# Fitting a helical minibinder to a cyclophilin-like surface

How do you cover a patch of aromatic side chains when charged groups, serines and exposed backbone lie all around it? The rings offer nonpolar surface, but any polar group buried along with them needs a partner to replace the water it loses. That was the problem posed by our target, a bacterial cyclophilin TM1367-like domain-containing protein.

The target sequence: MEIKLIIENEEFSGRLYDNPTGRKIAEMLPLIIRMSRWGDEYYGSIGARFPLADDATDEMKVGELAYWPSGSAFCIFFGPTPVSHGNEPRMASEGNPFGMLKGDVSPLKKMGGSISVRVEKI

The starting design, an 89-residue minibinder: SILYYMAELFEEKGRKFAAEIIRRHAEENDTLTYDVVNEISRDIIEEVGKKSEKKAKLYLRTFKLFYQAYNQGDEEKMESIPFEPDDDQ

Co-folded model of the target and the binder:
């Protein structure tokens, strides 16, 4: 599923994976999420509890969207976090990858400590 | 300050090493900025993680939950953050 994230004056295109978590997220769109920054991750609660996926992992890719069970959070990864072993994005604990942003995510690095994110279907 | 409040909460819940780290940062900072959040997280990993990686991860989860609630302006949630079991309690 094609999606769009609207953050301040920036717009990011992306897609939801065809997996259980991605389908559950799609059913909740549109979302408006207040996100906090932790390293090169933004995360914010969506108020929904999803089970841990069969492919749950803590290592993410640049541009990847994932669900963090502890905070019931929609996460956006765009670089290393405080728990990264090197330059890889890494979630604080295992979570569910569910999507990917397309193109250049470096504009996220210039944003502040908290943001509001609108997530829509295209 | 919000940092002193957070330190007292962590200490009350038995997270003494994290509380000490947070209190050190409260001496030089009045707010919970992005830079302060990252520095506290790295200090937890280095100082607590040297003794127990499991404990450091538990502290980081609690810290991230507090920070999330703080940015939402949810004072009740900040006061009711669930602290996960600590093997040393």
């Amino acid at each position: 599923m094609e999606i769009k994230l609207i953050i301040e004056n920036e717009e990011f295109s992306g897609r939801l994976y065809d997996n259980p978590t991605g389908r559950k997220i799609a059913e909740m769109l549109p979302l408006i999420i207040r996100m906090s920054r932790w390293g090169d991750e933004y995360y914010g609660s969506i108020g929904a509890r999803f089970p841990l996926a069969d492919d749950a992992t803590d290592e993410m890719k640049v541009g990847e969207l994932a669900y963090w069970p502890s905070g019931s959070a929609f996460c956006i990864f765009f670089g290393p976090t405080p728990v990264s072993h090197g330059n890889e994005p890494r979630m604080a604990s295992e979570g569910n990858p569910f999507g990917m942003l397309k193109g250049d995510v470096s504009p996220l690095k210039k944003m502040g400590g908290s943001i509001s994110v609108r997530v829509e279907k295209i | 300050s919000i940092l002193y409040y957070m330190a007292e909460l962590f200490e009350e819940k038995g997270r003494k090493f994290a509380a000490e780290i947070i209190r050190r940062h409260a001496e030089e900072n009045d707010t919970l900025t992005y830079d302060v959040v990252n520095e506290i997280s790295r200090d937890i990993i280095e100082e607590v993680g040297k003794k127990s990686e499991k404990k450091a991860k538990l502290y980081l989860r609690t810290f991230k939950l507090f920070y999330q609630a703080y940015n939402q302006g949810d004072e009740e949630k900040m006061e009711s953050i669930p602290f996960e079991p600590d093997d040393d309690q």

The binder presented its third and fourth helices to the site. Helix 3 lay against target Arg37, Trp38 and Gly39 and the loop carrying Pro82 and Val83. Helix 4 crossed the target's aromatic cluster of Trp38, Tyr43 and Trp68. All structures and binding effects here are model predictions, and experiments might show otherwise.

## Trial 1: Tyr34Ala

We begin on helix 3 with Tyr34Ala, which made a better predicted binder. The tyrosine had rested against target Arg37 and Gly39. Alanine kept only the Arg37 contact, while binder Tyr67 gained one with target Tyr43. Perhaps the ring was more bulk than this spot could comfortably hold. The mutation was carried forward.

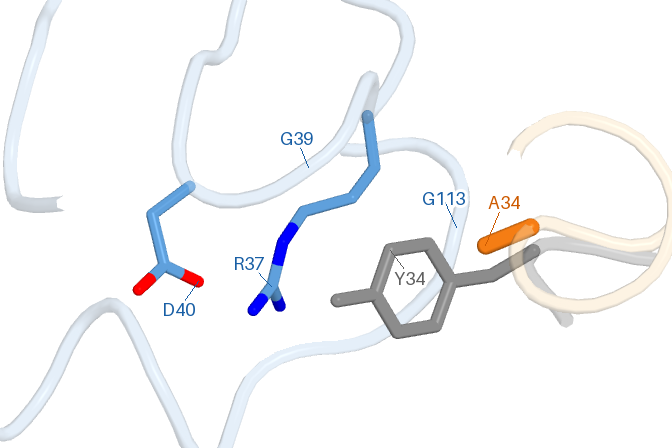
Tyr34Ala, with the old side chain in gray, the new one in orange, and target Arg37, Gly39, Asp40 and Gly113 in blue. These views use one predicted model apiece and draw its polar contacts as dashes; the discussion ignores those that don't recur across predictions.

## Trial 2: Lys64Leu

With Lys64Leu, on helix 4, computed binding went up. Lysine had touched target Trp38, Tyr43, Trp68 and Ala92 and formed a salt bridge with Glu41. Leucine gave up Ala92 and the salt bridge but kept the aromatic contacts and the backbone hydrogen bond to Tyr43. Binder Leu60 also reached target Trp38.

Why would losing a salt bridge be acceptable? Burying a charge is costly, and a hydrocarbon probably suited these rings better. Leu64 joined Ala34 in the best design so far.

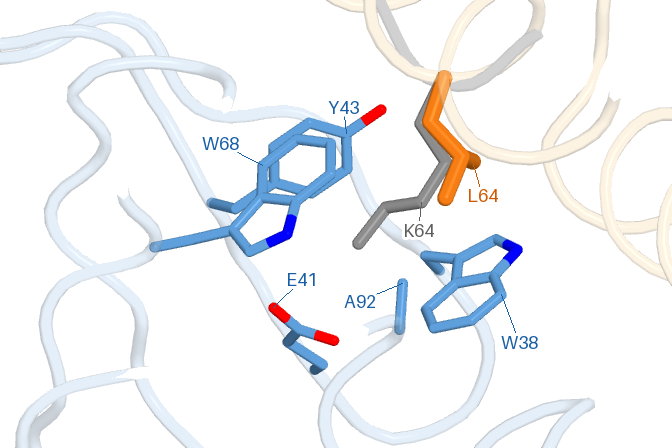
Lys64Leu among target Trp38, Glu41, Tyr43, Trp68 and Ala92.

## Trial 3: Thr31Asp

Thr31Asp left computed binding about the same and was not kept. Neither residue at this binder loop position made a lasting contact with the target. A few contacts disappeared elsewhere, including the hydrogen bond from binder Tyr67 to the backbone of target Gly113, apparently at little cost.

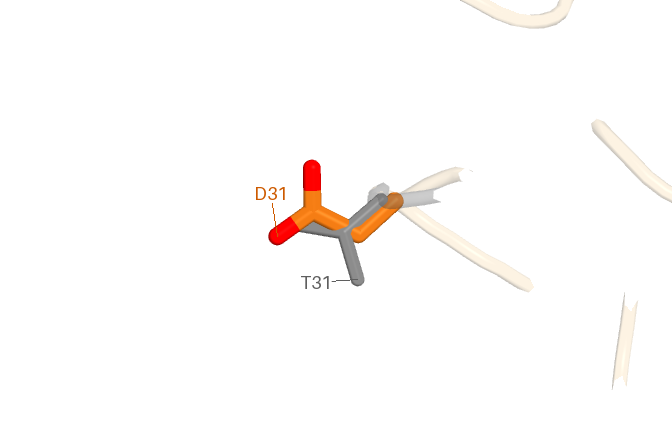
Thr31Asp, with no target residue near enough to be drawn.

## Trial 4: Arg42Gly + Leu60Phe

The pair Arg42Gly + Leu60Phe gave a poorer predicted binder than the best design so far. On helix 4, phenylalanine kept leucine's contact with target Trp38 and added Val83 and Ala92. On helix 3, glycine lost arginine's contact with target Pro82, and binder Ser41 lost its packing against target Trp38 and Pro82. Glycine may have loosened the helix, or the ring may have crowded the interface; we cannot separate the two.

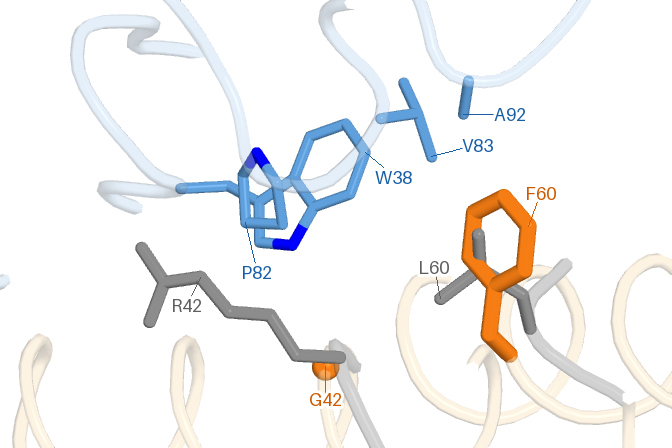
Arg42Gly + Leu60Phe with target Trp38, Pro82, Val83 and Ala92.

## Trial 5: Val37Met

The modelled interface deteriorated with Val37Met. Both side chains, on helix 3, only grazed target Trp38, so the extra length bought nothing. Meanwhile binder Tyr67 lost its contacts with target Arg37 and Gly113. One reading is that accommodating methionine disturbed nearby packing.

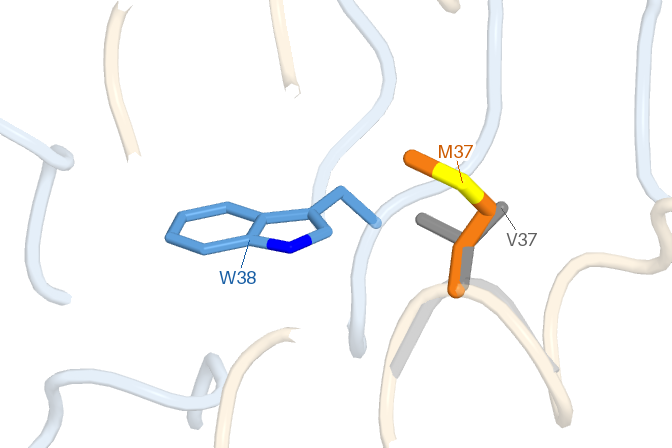
Val37Met beside target Trp38.

## Trial 6: Ala34Gly

Ala34Gly sent computed binding down. Without the methyl group, the contact with target Arg37 vanished, and binder Leu64 also lost its packing against target Tyr43. So shrinking this position had a limit. Alanine probably supplied both a small contact and a helical preference that glycine lacks.

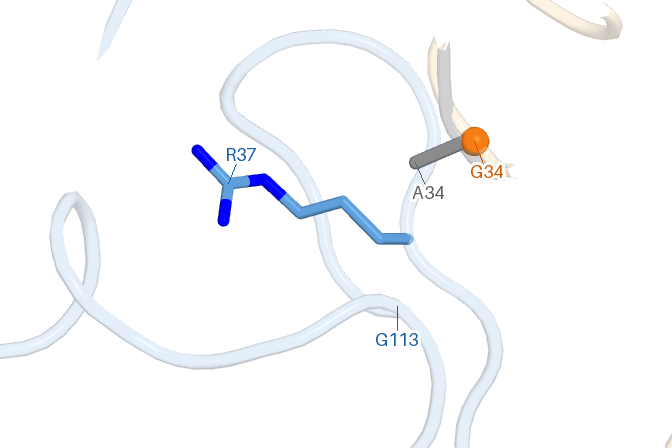
Ala34Gly near target Arg37 and Gly113.

## Trial 7: Gln72Asn

Next came Gln72Asn, and predicted binding was essentially unchanged. Glutamine, on helix 4, had leaned on target Arg34, whereas asparagine, one methylene shorter, scarcely reached it. That contact seems to have contributed little, and the binder kept Gln72.

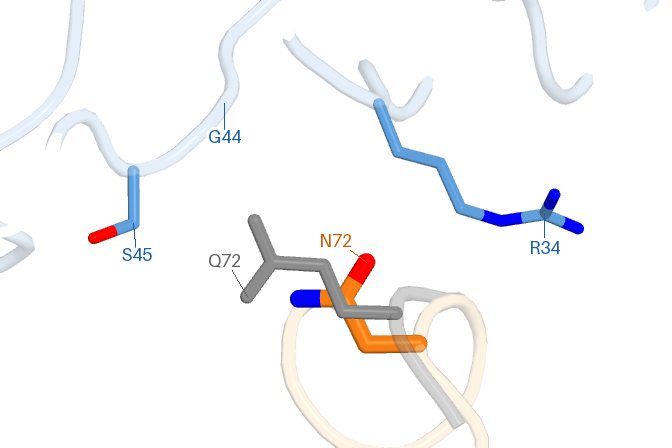
Gln72Asn with target Arg34, Gly44 and Ser45.

## Trial 8: Ala34Gln

Ala34Gln produced a poorer predicted binder. Glutamine touched target Arg37 just as alanine had, but contacts slipped on helix 4: binder Tyr67 lost target Gly113, and binder Gln68 lost its packing with target Ser45 and its hydrogen bond to the Gly71 backbone. As with tyrosine, a larger residue here may have altered how the helices sat.

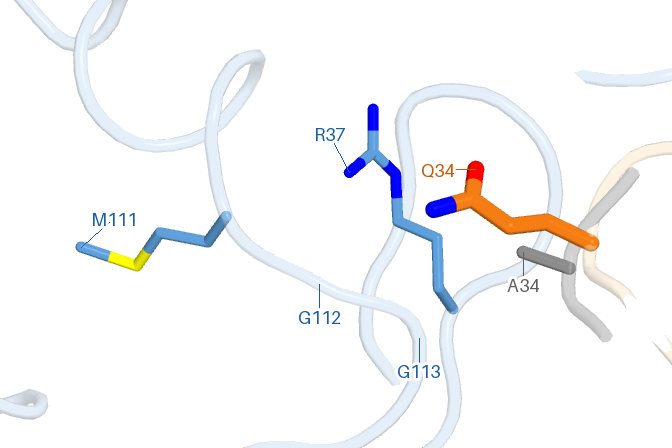
Ala34Gln alongside target Arg37, Met111, Gly112 and Gly113.

## Trial 9: Ala34Asp + Asn38Tyr

Computed binding held level with Ala34Asp + Asn38Tyr, both on helix 3. Aspartate touched target Gly113 as well as Arg37. Tyrosine replaced asparagine's hydrogen bond to the target Gly39 backbone with packing, and stayed against Pro82. An acid near an arginine sounds attractive, yet no salt bridge appeared. The mutations may each have been neutral or may have cancelled, and neither was retained.

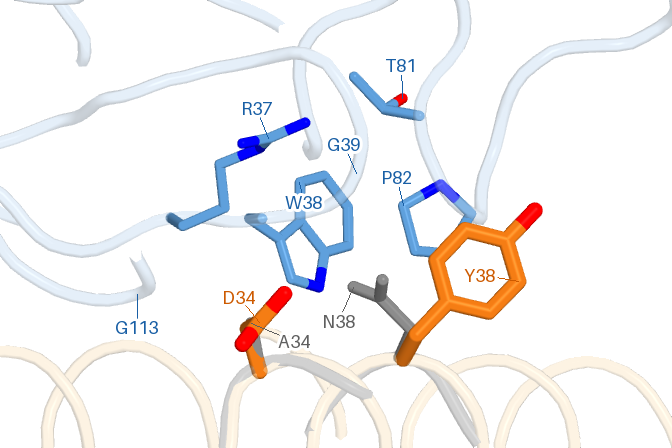
Ala34Asp + Asn38Tyr with target Arg37, Gly39, Pro82 and Gly113.

## Trial 10: Asn38Trp

Asn38Trp neither improved nor worsened the modelled interface. The binder's new ring spread across target Gly39, Thr81 and Pro82, and binder Arg42 gained a hydrogen bond to the Pro82 backbone. However, asparagine's bond to the Gly39 backbone was gone. It looks like an even trade, and Asn38 stayed.

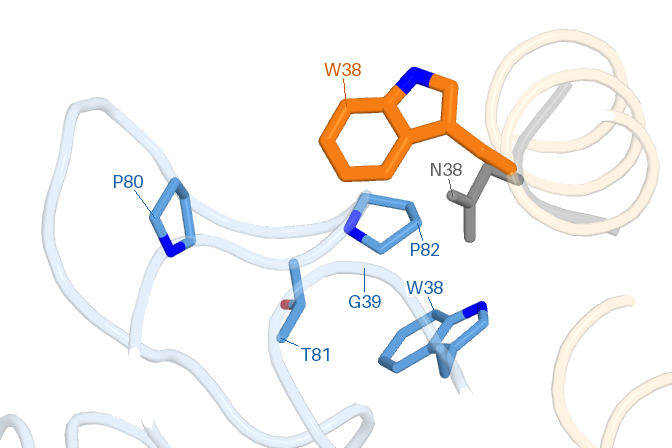
Binder mutation Asn38Trp facing target Trp38, Gly39, Pro80, Thr81 and Pro82.

## Trial 11: Val37Ala + Tyr59Arg

With Val37Ala + Tyr59Arg, the modelled interface improved. Direct contacts do not explain this: alanine, like valine, merely brushed target Trp38, and position 59 on helix 4 had no stable target contact before or after. Elsewhere, binder Gln68 and Gln72 gained hydrogen bonds to the backbone of target Ser45 and Arg34, respectively. The helices may have settled differently, but we cannot credit either mutation alone. Both entered the best design so far.

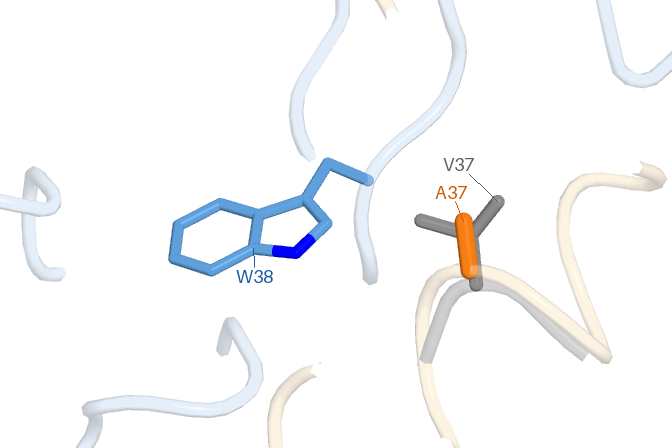
Val37Ala next to target Trp38.

## Trial 12: Arg61Lys + Asn71Ser

Arg61Lys + Asn71Ser, both on helix 4, yielded a comparable predicted binder. Lysine kept arginine's contact with target Ser70 but not the one with Trp68. Serine, like asparagine, touched target Ser36 and hydrogen-bonded to it. Preserving the basic chemistry apparently sufficed, though the pair was not adopted.

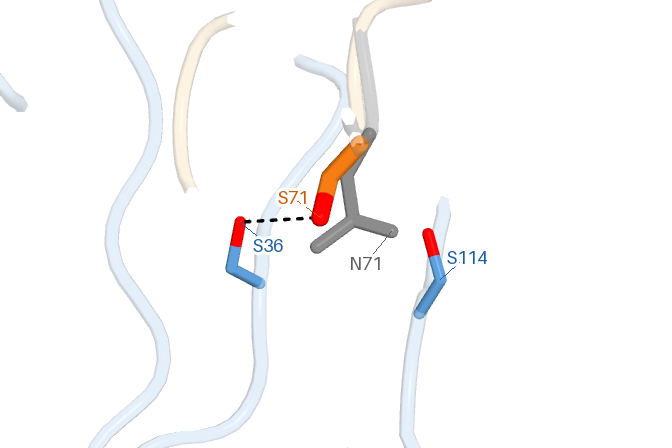
Asn71Ser with target Ser36 and Ser114.

## Trial 13: Gln68Phe

After Gln68Phe, computed binding stayed about where it was. The binder's glutamine had packed against target Tyr43, Ser45 and Gly71, hydrogen-bonding to the backbone of the latter two. Phenylalanine gave up those bonds and lay across target Tyr43, Gly44 and Ser45. Its broad nonpolar face may have made up the difference. Gln68 remained.

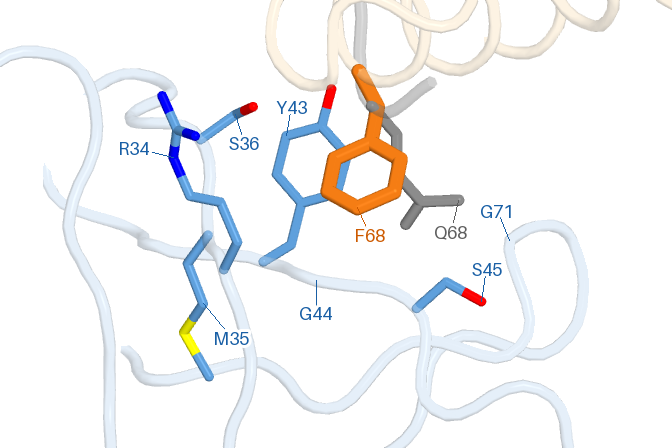
Gln68Phe near target Tyr43, Gly44, Ser45 and Gly71.

## Trial 14: Ile45Met

Ile45Met made no appreciable difference to predicted binding and was set aside. Isoleucine, on helix 3, had sat against target Val83, which methionine only skimmed. This suggests that close packing at that spot was not essential.

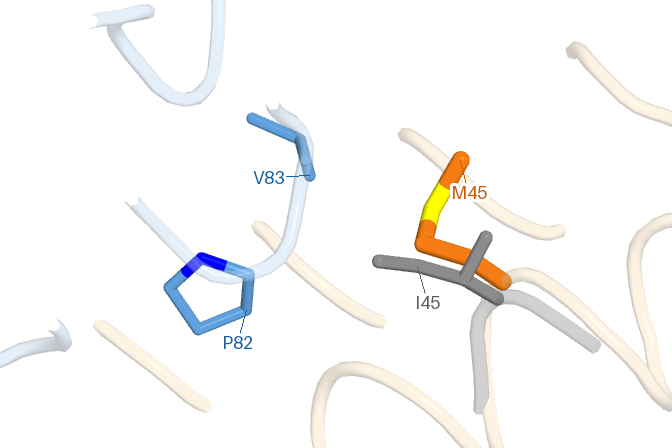
Ile45Met beside target Pro82 and Val83.

## Trial 15: Leu64Val + Asn71His

With Leu64Val + Asn71His, computed binding went down sharply. Valine still touched target Trp38, Tyr43 and Trp68, and histidine kept the hydrogen bond to target Ser36 while adding contact with Ser114. The losses lay between them on helix 4, where binder Tyr67 lost packing with target Arg37 and binder Gln68 parted from target Ser45. Valine is shorter than leucine and less comfortable in a helix, while histidine is bulkier than asparagine. Either or both could have been responsible.

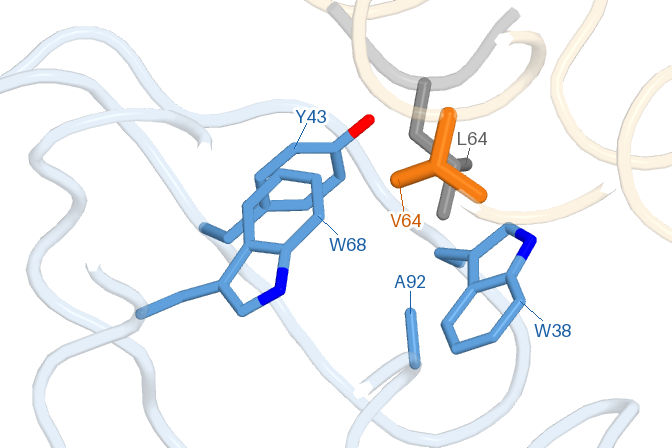
Leu64Val among target Trp38, Tyr43, Trp68 and Ala92.

## Trial 16: Gln68Met

Gln68Met roughly matched the best design so far in computed binding, without replacing it. Methionine lost glutamine's hydrogen bonds to the target backbone but covered target Tyr43, Gly44, Ser45 and Gly71. As with phenylalanine, nonpolar packing seemed able to stand in for polar bonding.

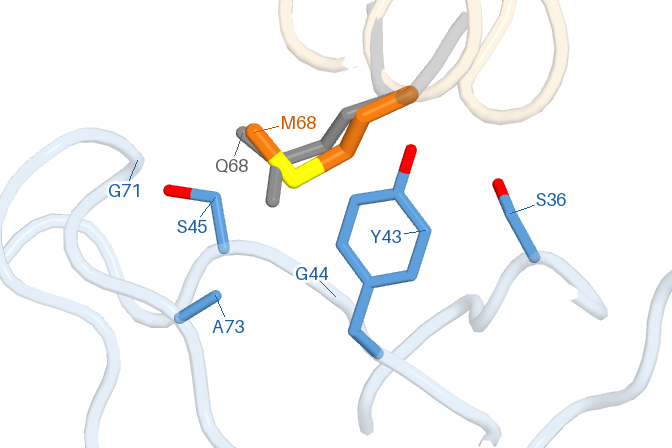
Gln68Met with target Ser36, Tyr43, Gly44, Ser45, Gly71 and Ala73.

## Trial 17: Ala37Met

Ala37Met caused the modelled interface to deteriorate. Contact with target Trp38 remained marginal, and binder Tyr67 again lost its packing against target Arg37, even though it regained the hydrogen bond to Gly113. Methionine had now fared worse than both valine and alanine, which points to limited room at this binder position.

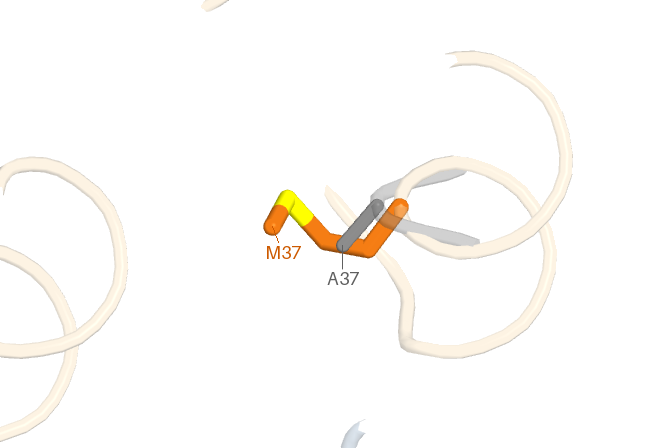
Ala37Met, with no target residue within drawing range.

## Trial 18: Leu64Ala

The Leu64Ala variant was a poorer predicted binder. Alanine preserved the backbone hydrogen bond to target Tyr43 and the contact with Trp68, but no longer packed against Trp38 or Tyr43. With no contacts changing elsewhere, the likely cause was that a methyl group could not fill the space among the rings.

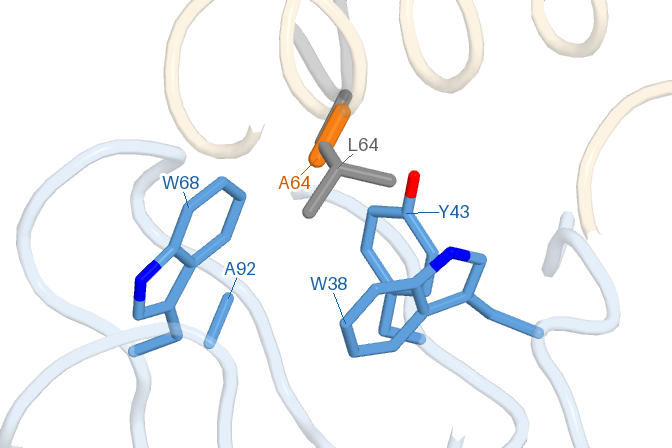
Leu64Ala facing target Trp38, Tyr43, Trp68 and Ala92.

## What this target wants from a binder

The best design overall carried Tyr34Ala + Val37Ala + Tyr59Arg + Lys64Leu and was a far better predicted binder than the starting design.

Its sequence: SILYYMAELFEEKGRKFAAEIIRRHAEENDTLTADVANEISRDIIEEVGKKSEKKAKLRLRTFLLFYQAYNQGDEEKMESIPFEPDDDQ

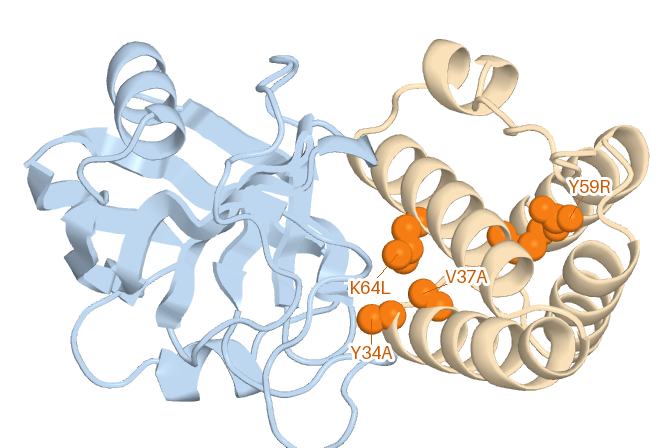
The final complex, with the target in pale blue, the binder in pale orange, and side chains that differ from the start as orange spheres.

So what should you take away? At the centre, the predictions favored leucine at binder position 64, uncharged and long enough to meet target Trp38, Tyr43 and Trp68. Binder Leu60 and Leu65 flanked it, Ser41 hydrogen-bonded to target Trp38, and binder Tyr67 lay against target Ser36, Arg37 and Tyr43. None of these supporting residues was varied alone.

Around that centre, the predictions allowed more freedom. Binder position 38 accepted asparagine or tryptophan, and position 68 accepted glutamine, phenylalanine or methionine, so either hydrogen bonding or packing could serve. At position 71, the small polar asparagine and serine both bonded to target Ser36.

On helix 3, the predictions favored alanine at binder position 34 and a compact residue at 37, although Ala37 shared its gain with Arg59. They argued against glycine, glutamine or tyrosine at 34, methionine at 37, and lysine or alanine at 64, as well as Arg42Gly + Leu60Phe and especially Leu64Val + Asn71His. The best modelled fit filled the target's aromatic cluster with leucine and kept the side chains at 34 and 37 small.